Q: The target is a PqqD family protein from Terrabacteria group bacterium ANGP1.

Target sequence: MTPGNSLPASGRACAPPDEAGMRPARPSGTEEYPLGDDLLVYVPRSETAYALNRSAVAIWHLCDGTRTVEAITKDLEQCVGRSGSELLPDVIQGVTRLRELGLLEIR

Starting minibinder: QRQKWEEALREFEASRRQLIQMMKIILDRIQRRRQEDQDEDPDPWGDAVVAKYRMSREQFREFKRIIDRFFRKKA

This is the structural model for those sequences.
Amino acid sequence: MTPGNSLPASGRACAPPDEAGMRPARPSGTEEYPLGDDLLVYVPRSETAYALNRSAVAIWHLCDGTRTVEAITKDLEQCVGRSGSELLPDVIQGVTRLRELGLLEIR
Amino acid sequence: QRQKWEEALREFEASRRQLIQMMKIILDRIQRRRQEDQDEDPDPWGDAVVAKYRMSREQFREFKRIIDRFFRKKA
């Protein structure tokens, strides 16, 4: 029997296309320059400079390639006192936006 | 040759204009932060990227040098 031959699946397919499980990382070679609460970031590969607001800085700094978006969300929830399920879509959107802009990579 | 020179000058001026605009945005946010700060419960998920400008590494370094002079004491 092809797929039904084994015991109950203990390893459920996590959502590999699910953005909550990705581990975003800052690109190599970025340069940072703090300006008050904002952060100036240069990404040499895309030849683009960005000014990030305080919330984006918090997300961007947590994206070190070792944390899933879910873990990042949990850390941010502690900072702002909101429930985790309410922030996850926003963090996913923010990470996705930063990826599209070239500020994050997925590893 | 003259056409190439004029084109290069326009591109240089355009990129310098972008640097100036980026600096104005950052200065304005710093000034507003001082005005409003302390107890504001900010929307942590507002506009994440305040400004985005394409520039070369040399232009970025020039921008940082300008900011250093205006906002930070020398090292």

All structures and effects on binding here are computed predictions, not measurements.

What happens in the first trial, with binder replacements R33K and F60W?

A: Predicted binding is essentially unchanged, so the starting design remains the incumbent, the best so far. It has no reliable pose to compare against. In the variant, Lys33 on the first helix grazes target Asn53, while Trp60 on the second hydrogen-bonds to target Glu31 and lies against Tyr33, Leu40, Tyr42 and Ala49.

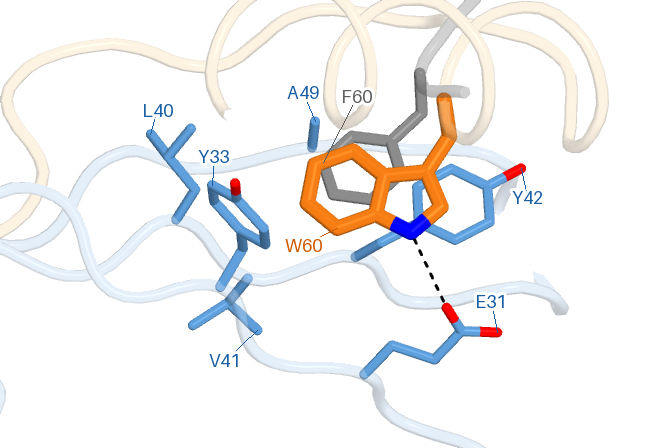
F60W is shown with the old side chain gray, the new one orange, and target residues including Glu31, Tyr33 and Tyr42 blue. These views use one predicted model apiece and draw its polar contacts as dashes; the text goes by what most predictions agree on, which may be fewer bonds.

Q: What about M55Y with D68I?

A: The predicted effect is negative. Binder position 55 is in a loop and 68 in the second helix, but neither design docks convincingly, so contacts cannot explain the loss.

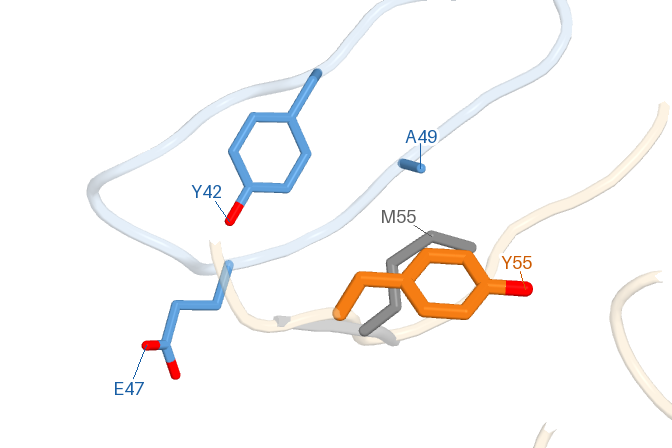
M55Y appears with target Tyr42, Glu47 and Ala49.

Q: And I26L, R33Q and F60Q?

A: These helix replacements are predicted to diminish binding. Again there is no dependable pose, and the blame cannot be divided.

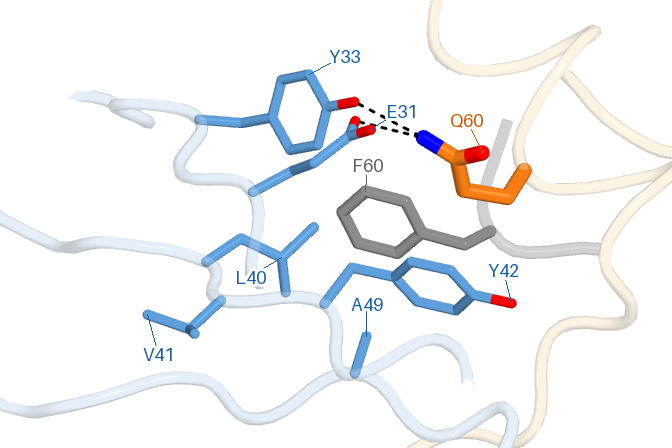
F60Q is shown with target Glu31, Tyr33, Leu40 and Tyr42.

Q: How do M22Q, F60Y and F63M fare?

A: The predicted effect is neutral, and the incumbent stays. The binder's Tyr60 rests on target Leu40, Tyr42 and Ala49, its Met63 brushes target Leu40, and its Gln22, in the first helix, finds no lasting partner.

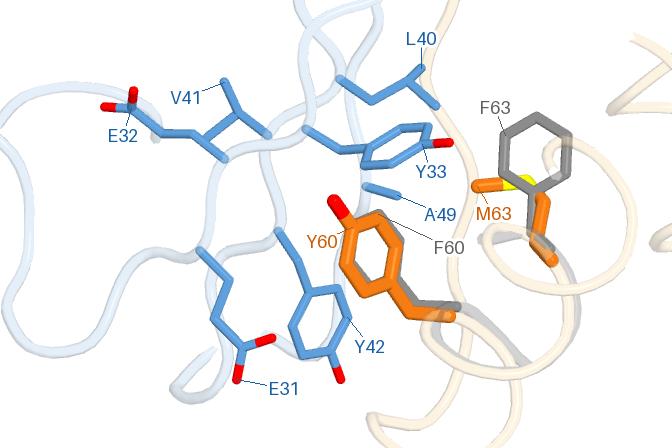
F60Y and F63M appear with target Leu40, Tyr42 and Ala49.

Q: What does I67L do alone?

A: It leaves predicted binding about level and is not kept. Leu67, on the binder's second helix, leans on target Tyr33. The replacement preserves size and hydrophobicity, which may be why little changes.

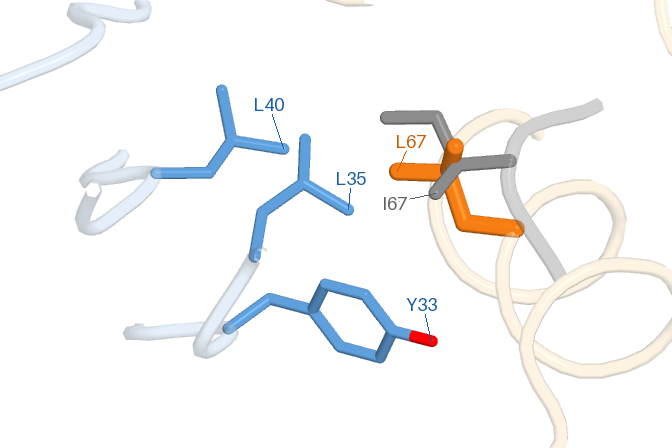
I67L is shown with target Tyr33, Leu35 and Leu40.

Q: What comes of A48F with F60W?

A: The pair is predicted to boost binding and makes a new incumbent, now with a defined pose. In the binder's loop, Phe48 settles against target Ser55, Ala56, Ile59, Gly94 and Leu98, and its backbone hydrogen-bonds to that of target Asn53. Binder Trp60 again bonds to target Glu31 and covers the patch around Leu40.

F60W brings no gain alongside R33K, so Phe48 seems the likelier contributor, its ring filling space between target helices that alanine cannot. Neither replacement is tested alone, however.

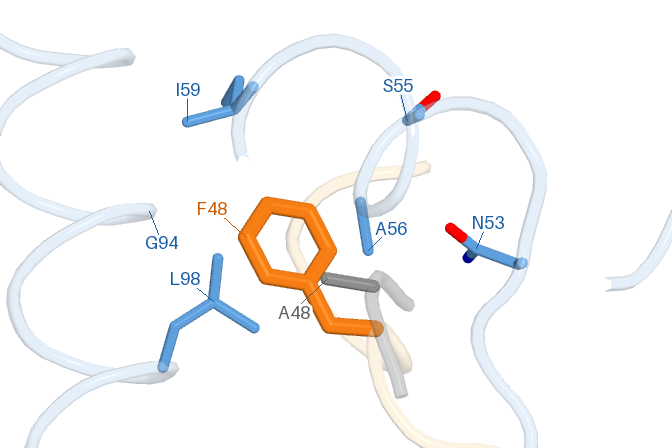
A48F appears with target Asn53, Ala56, Ile59, Gly94 and Leu98.

Q: What about V49D, next door?

A: The predicted effect is positive, and Asp49 is carried forward. Binder Val49 lies against target Tyr50 and Leu101, whereas Asp49 engages target Asn53 through packing and backbone hydrogen bonds. Binder Phe48 and Val50 give up their backbone bonds to target Asn53 and Ala51, while binder Ile30, Arg33 and Trp45 gain contacts. Aspartate often suits tight turns, so the benefit may come from a reshaped loop.

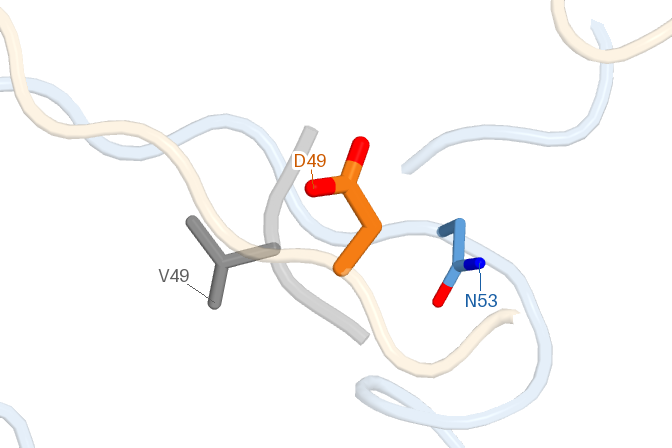
V49D is shown by target Asn53, with the old binder laid onto the new pose.

Q: How about R29G, F48L and D49I together?

A: They are predicted to diminish binding and are dropped. Binder Leu48 lacks the phenyl ring's contacts with target Ile59 and Leu98. Binder Ile49 leaves target Asn53 for Tyr50 and Leu101, much like valine. Glycine at binder position 29 removes a light touch on target Ala51 and could loosen the first helix. Any of these might contribute.

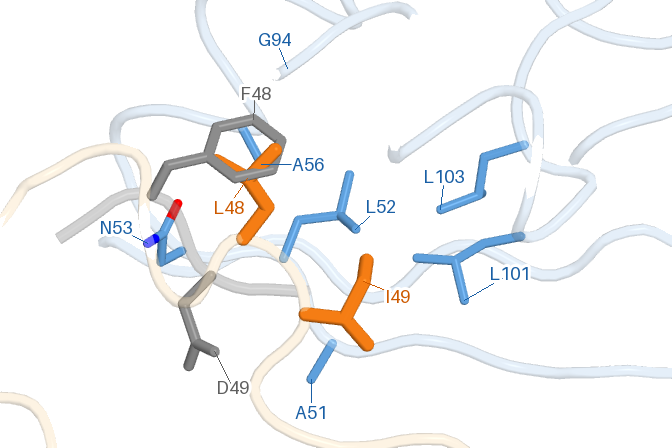
F48L and D49I appear with target Asn53, Ala56, Gly94 and Leu101.

Q: What follows from V50T and K73R?

A: A negative predicted effect, so the incumbent stands. On the binder's strand, Val50 nestles among target Tyr50, Leu52, Leu98 and Leu101; Thr50 keeps the leucines but loses the tyrosine. A hydroxyl probably suits this greasy patch less than a methyl does. Binder position 73, in the second helix, has no persistent contact either way.

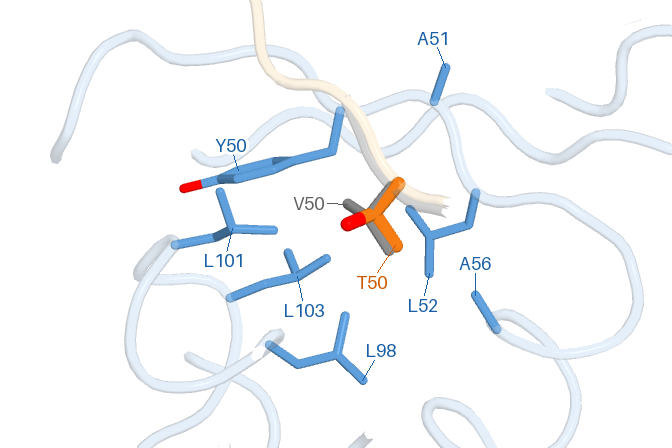
V50T is shown with target Tyr50, Leu52, Leu98 and Leu101.

Q: And the trial combining R33W, W45V and K73R?

A: It is predicted to boost binding, and all three enter the incumbent. Binder Trp33 trades arginine's salt bridge with target Asp38 for broad contact with Asp38, Ala51, Leu52 and Asn53. Binder Arg34 takes up that bridge and bonds to the backbone of target Leu35. In the binder's loop, the smaller Val45 keeps target Ile59 and meets Asp90, but loses Ser55, Leu76 and Leu87. The new tryptophan's flat face is a plausible source of the gain, though its share is not isolated.

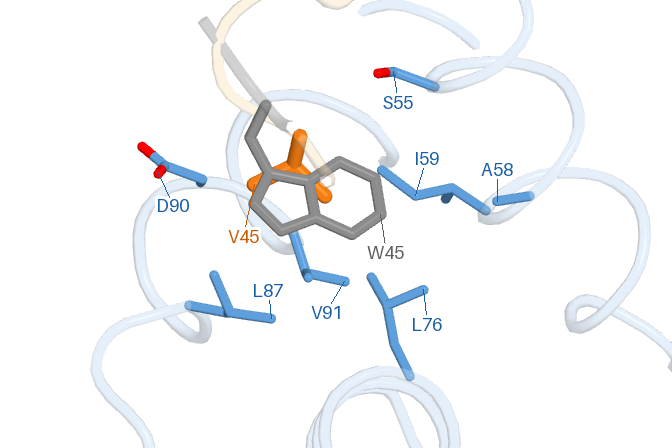
W45V appears with target Ile59, Leu76, Leu87 and Asp90.

Q: What do I30D and D49L do?

A: They are predicted to diminish binding greatly, and neither is kept. Binder Ile30, on the first helix, skims target Leu35, Asp38 and Leu40, but Asp30 holds no contact, perhaps repelled by Asp38. Binder Leu49 loses the backbone bonds to target Asn53. The pose shifts, and binder Trp33 comes away from target Asp38, Ala51 and Leu52.

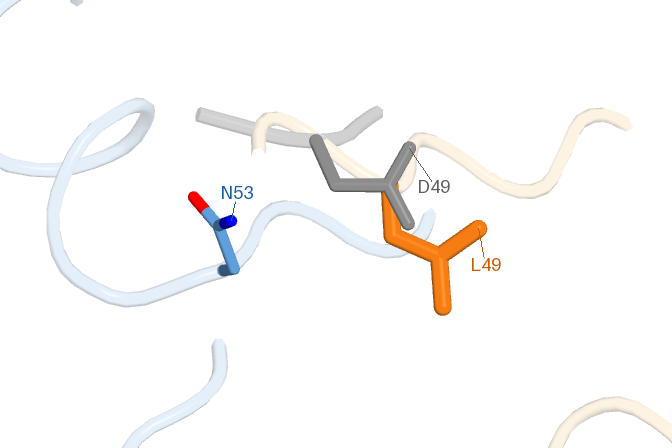
D49L is shown with target Asn53.

Q: Does A51S change anything?

A: The predicted effect is negligible, so alanine stays. Either residue on the binder's strand pairs with target Ala51 through a backbone hydrogen bond, which presumably depends little on which small side chain is attached.

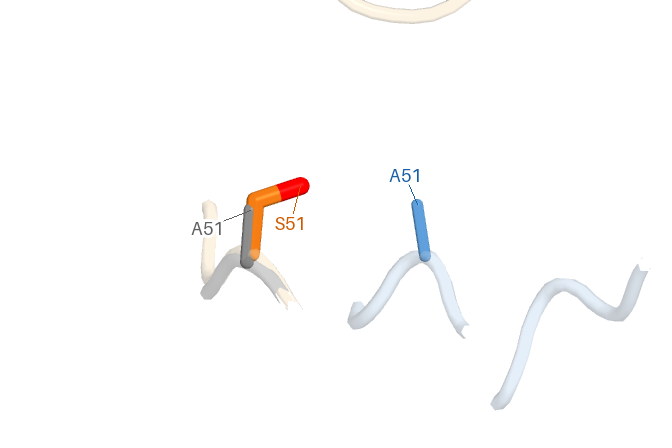
The binder's A51S appears with target Ala51.

Q: What about I30E with Y53F?

A: Here the predicted effect is negative, and the incumbent holds. Phe53 on the binder's strand preserves tyrosine's backbone bond to target Ala49. Binder Glu30 loses isoleucine's light contacts, and binder Trp33 again parts from target Asp38, Ala51 and Leu52, although binder Ile26 and Arg29 gain contacts. The resemblance to the I30D trial suggests that an acid at position 30 disturbs this region.

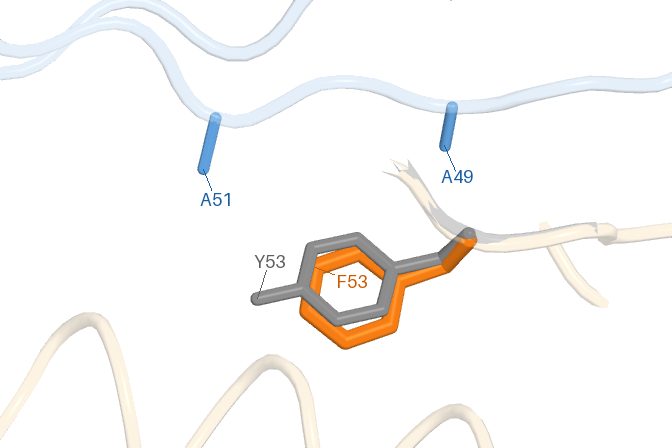
Y53F is shown with target Ala49 and Ala51.

Q: And Y53E with S56H?

A: Predicted binding stays much the same, and the pair is not adopted. Even glutamate at binder position 53 keeps the backbone bond to target Ala49, suggesting that this side chain matters little. In the binder's loop, His56 only grazes target Tyr42 and Glu47, whereas Ser56 makes a backbone hydrogen bond to Tyr42. That loss and some elsewhere carry no evident net cost.

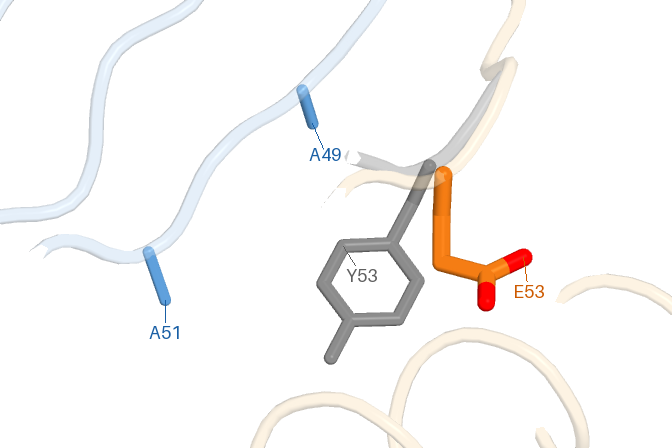
Y53E appears with target Ala49 and Ala51.

Q: How do D37R and F71Q turn out?

A: Their predicted effect is positive, making this the incumbent. On the binder's first helix, Asp37 forms a salt bridge with target Arg54; Arg37 bridges to target Asp38 instead, still lying against Arg54 despite their like charges. On the second helix, Gln71 lightly meets target Tyr33 and Leu35, where phenylalanine has no stable contact. Binder Ile30 and Ile67 also settle onto target Leu35. The closer fit may outweigh the repulsion, but either replacement could be responsible.

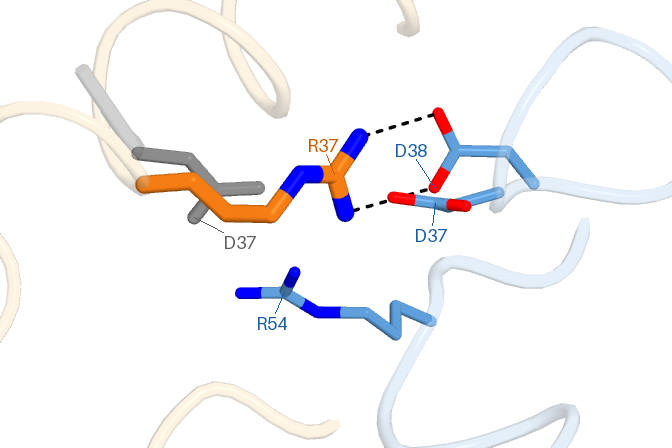
The binder's D37R is shown with target Asp37, Asp38 and Arg54.

Q: What happens with D47Y and R57K?

A: No appreciable change in binding is predicted, so neither is retained. In the binder's loop, Tyr47 keeps a backbone bond to target Asn53 and uses its backbone in place of aspartate's side chain to reach target Ser55. On the second helix, Lys57 preserves arginine's charge and its contacts with target Tyr42, also touching Pro44.

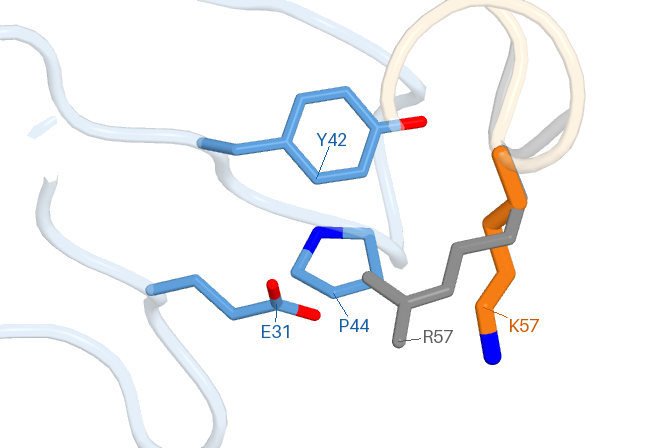
R57K appears with target Glu31, Tyr42 and Pro44.

Q: What about R37N and D68Y?

A: This pair is predicted to diminish binding and is set aside. Binder Asn37 hydrogen-bonds to target Arg54 and removes the charge repulsion, but gives up the bridge to target Asp38. Binder Tyr68 has only a backbone bond to target Tyr33, whereas Asp68 both bonds to it and rests against it. Either loss could matter, despite a new bond from binder Gln71 to the same tyrosine.

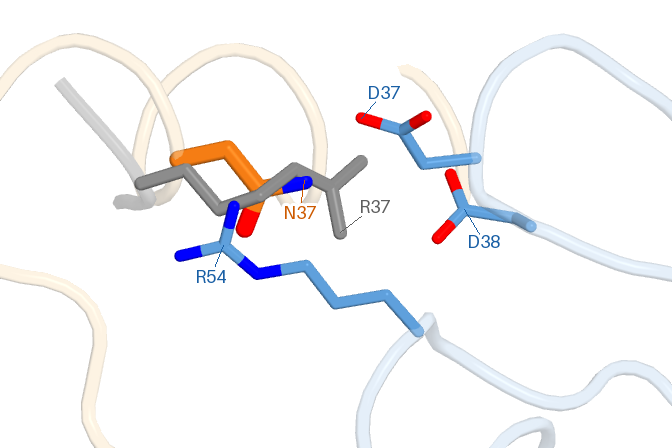
R37N is shown with target Asp37, Asp38 and Arg54.

Q: And W33N, S56V and F70W?

A: The predicted effect is strongly negative. Binder Asn33 merely brushes target Asp38, leaving most of tryptophan's footprint bare, and binder Arg34 loses its bond to target Leu35. Binder Val56 loses the backbone bond to target Tyr42, while position 70 on the second helix has no lasting contact before or after. Since the S56H variant tolerates losing that Tyr42 bond, removing Trp33 is the likeliest cause.

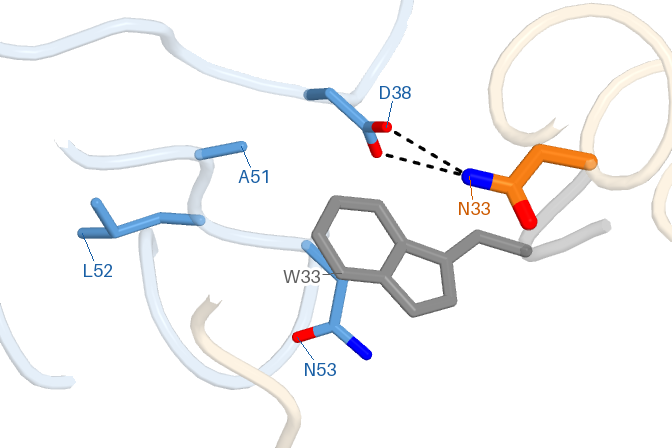
W33N appears with target Asp38, Ala51, Leu52 and Asn53.

Q: Which design is best overall?

A: The incumbent from the D37R and F71Q trial, which is predicted to bind far better than the start and has a confidently modelled interface. It carries R33W, D37R, W45V, A48F, V49D, F60W, F71Q and K73R.

Final sequence: QRQKWEEALREFEASRRQLIQMMKIILDRIQRWRQERQDEDPDPVGDFDVAKYRMSREQWREFKRIIDRFQRRKA

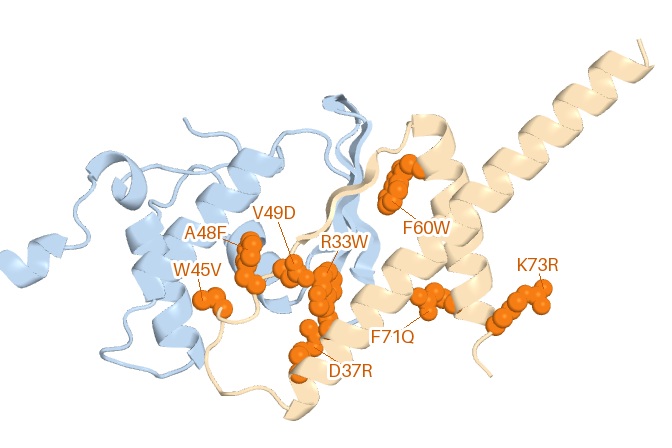
The whole final complex shows the target in pale blue and the binder in pale orange, with side chains that differ from the start as orange spheres.

Q: What does this target want from a binder?

A: The predictions favor a central loop and strand flanked by two helices. In the binder's loop, they favor Phe48 to fill the hydrophobic site around target Ile59 and Leu98, and Asp49, whose backbone bonds to target Asn53. Only V49D shows a predicted gain in isolation. On the binder's strand, nonpolar Val50 suits the target's leucine patch, while positions 51 and 53 pair through their backbones and appear more tolerant.

On the binder's first helix, the favored arrangement has hydrophobic Ile30 by target Leu35, a broad aromatic Trp33 across target Ala51 to Asn53, and positive Arg37 by target Asp38. On the second, Trp60 covers target Tyr33, Leu40 and Tyr42 and bonds to Glu31, while binder Asp68 offers a hydrogen-bond partner to target Tyr33.

The predictions argue against acids at binder position 30, smaller side chains at 33 or 48, branched hydrophobic residues at 49 and a polar one at 50, though most of these warnings rest on replacements made in combination.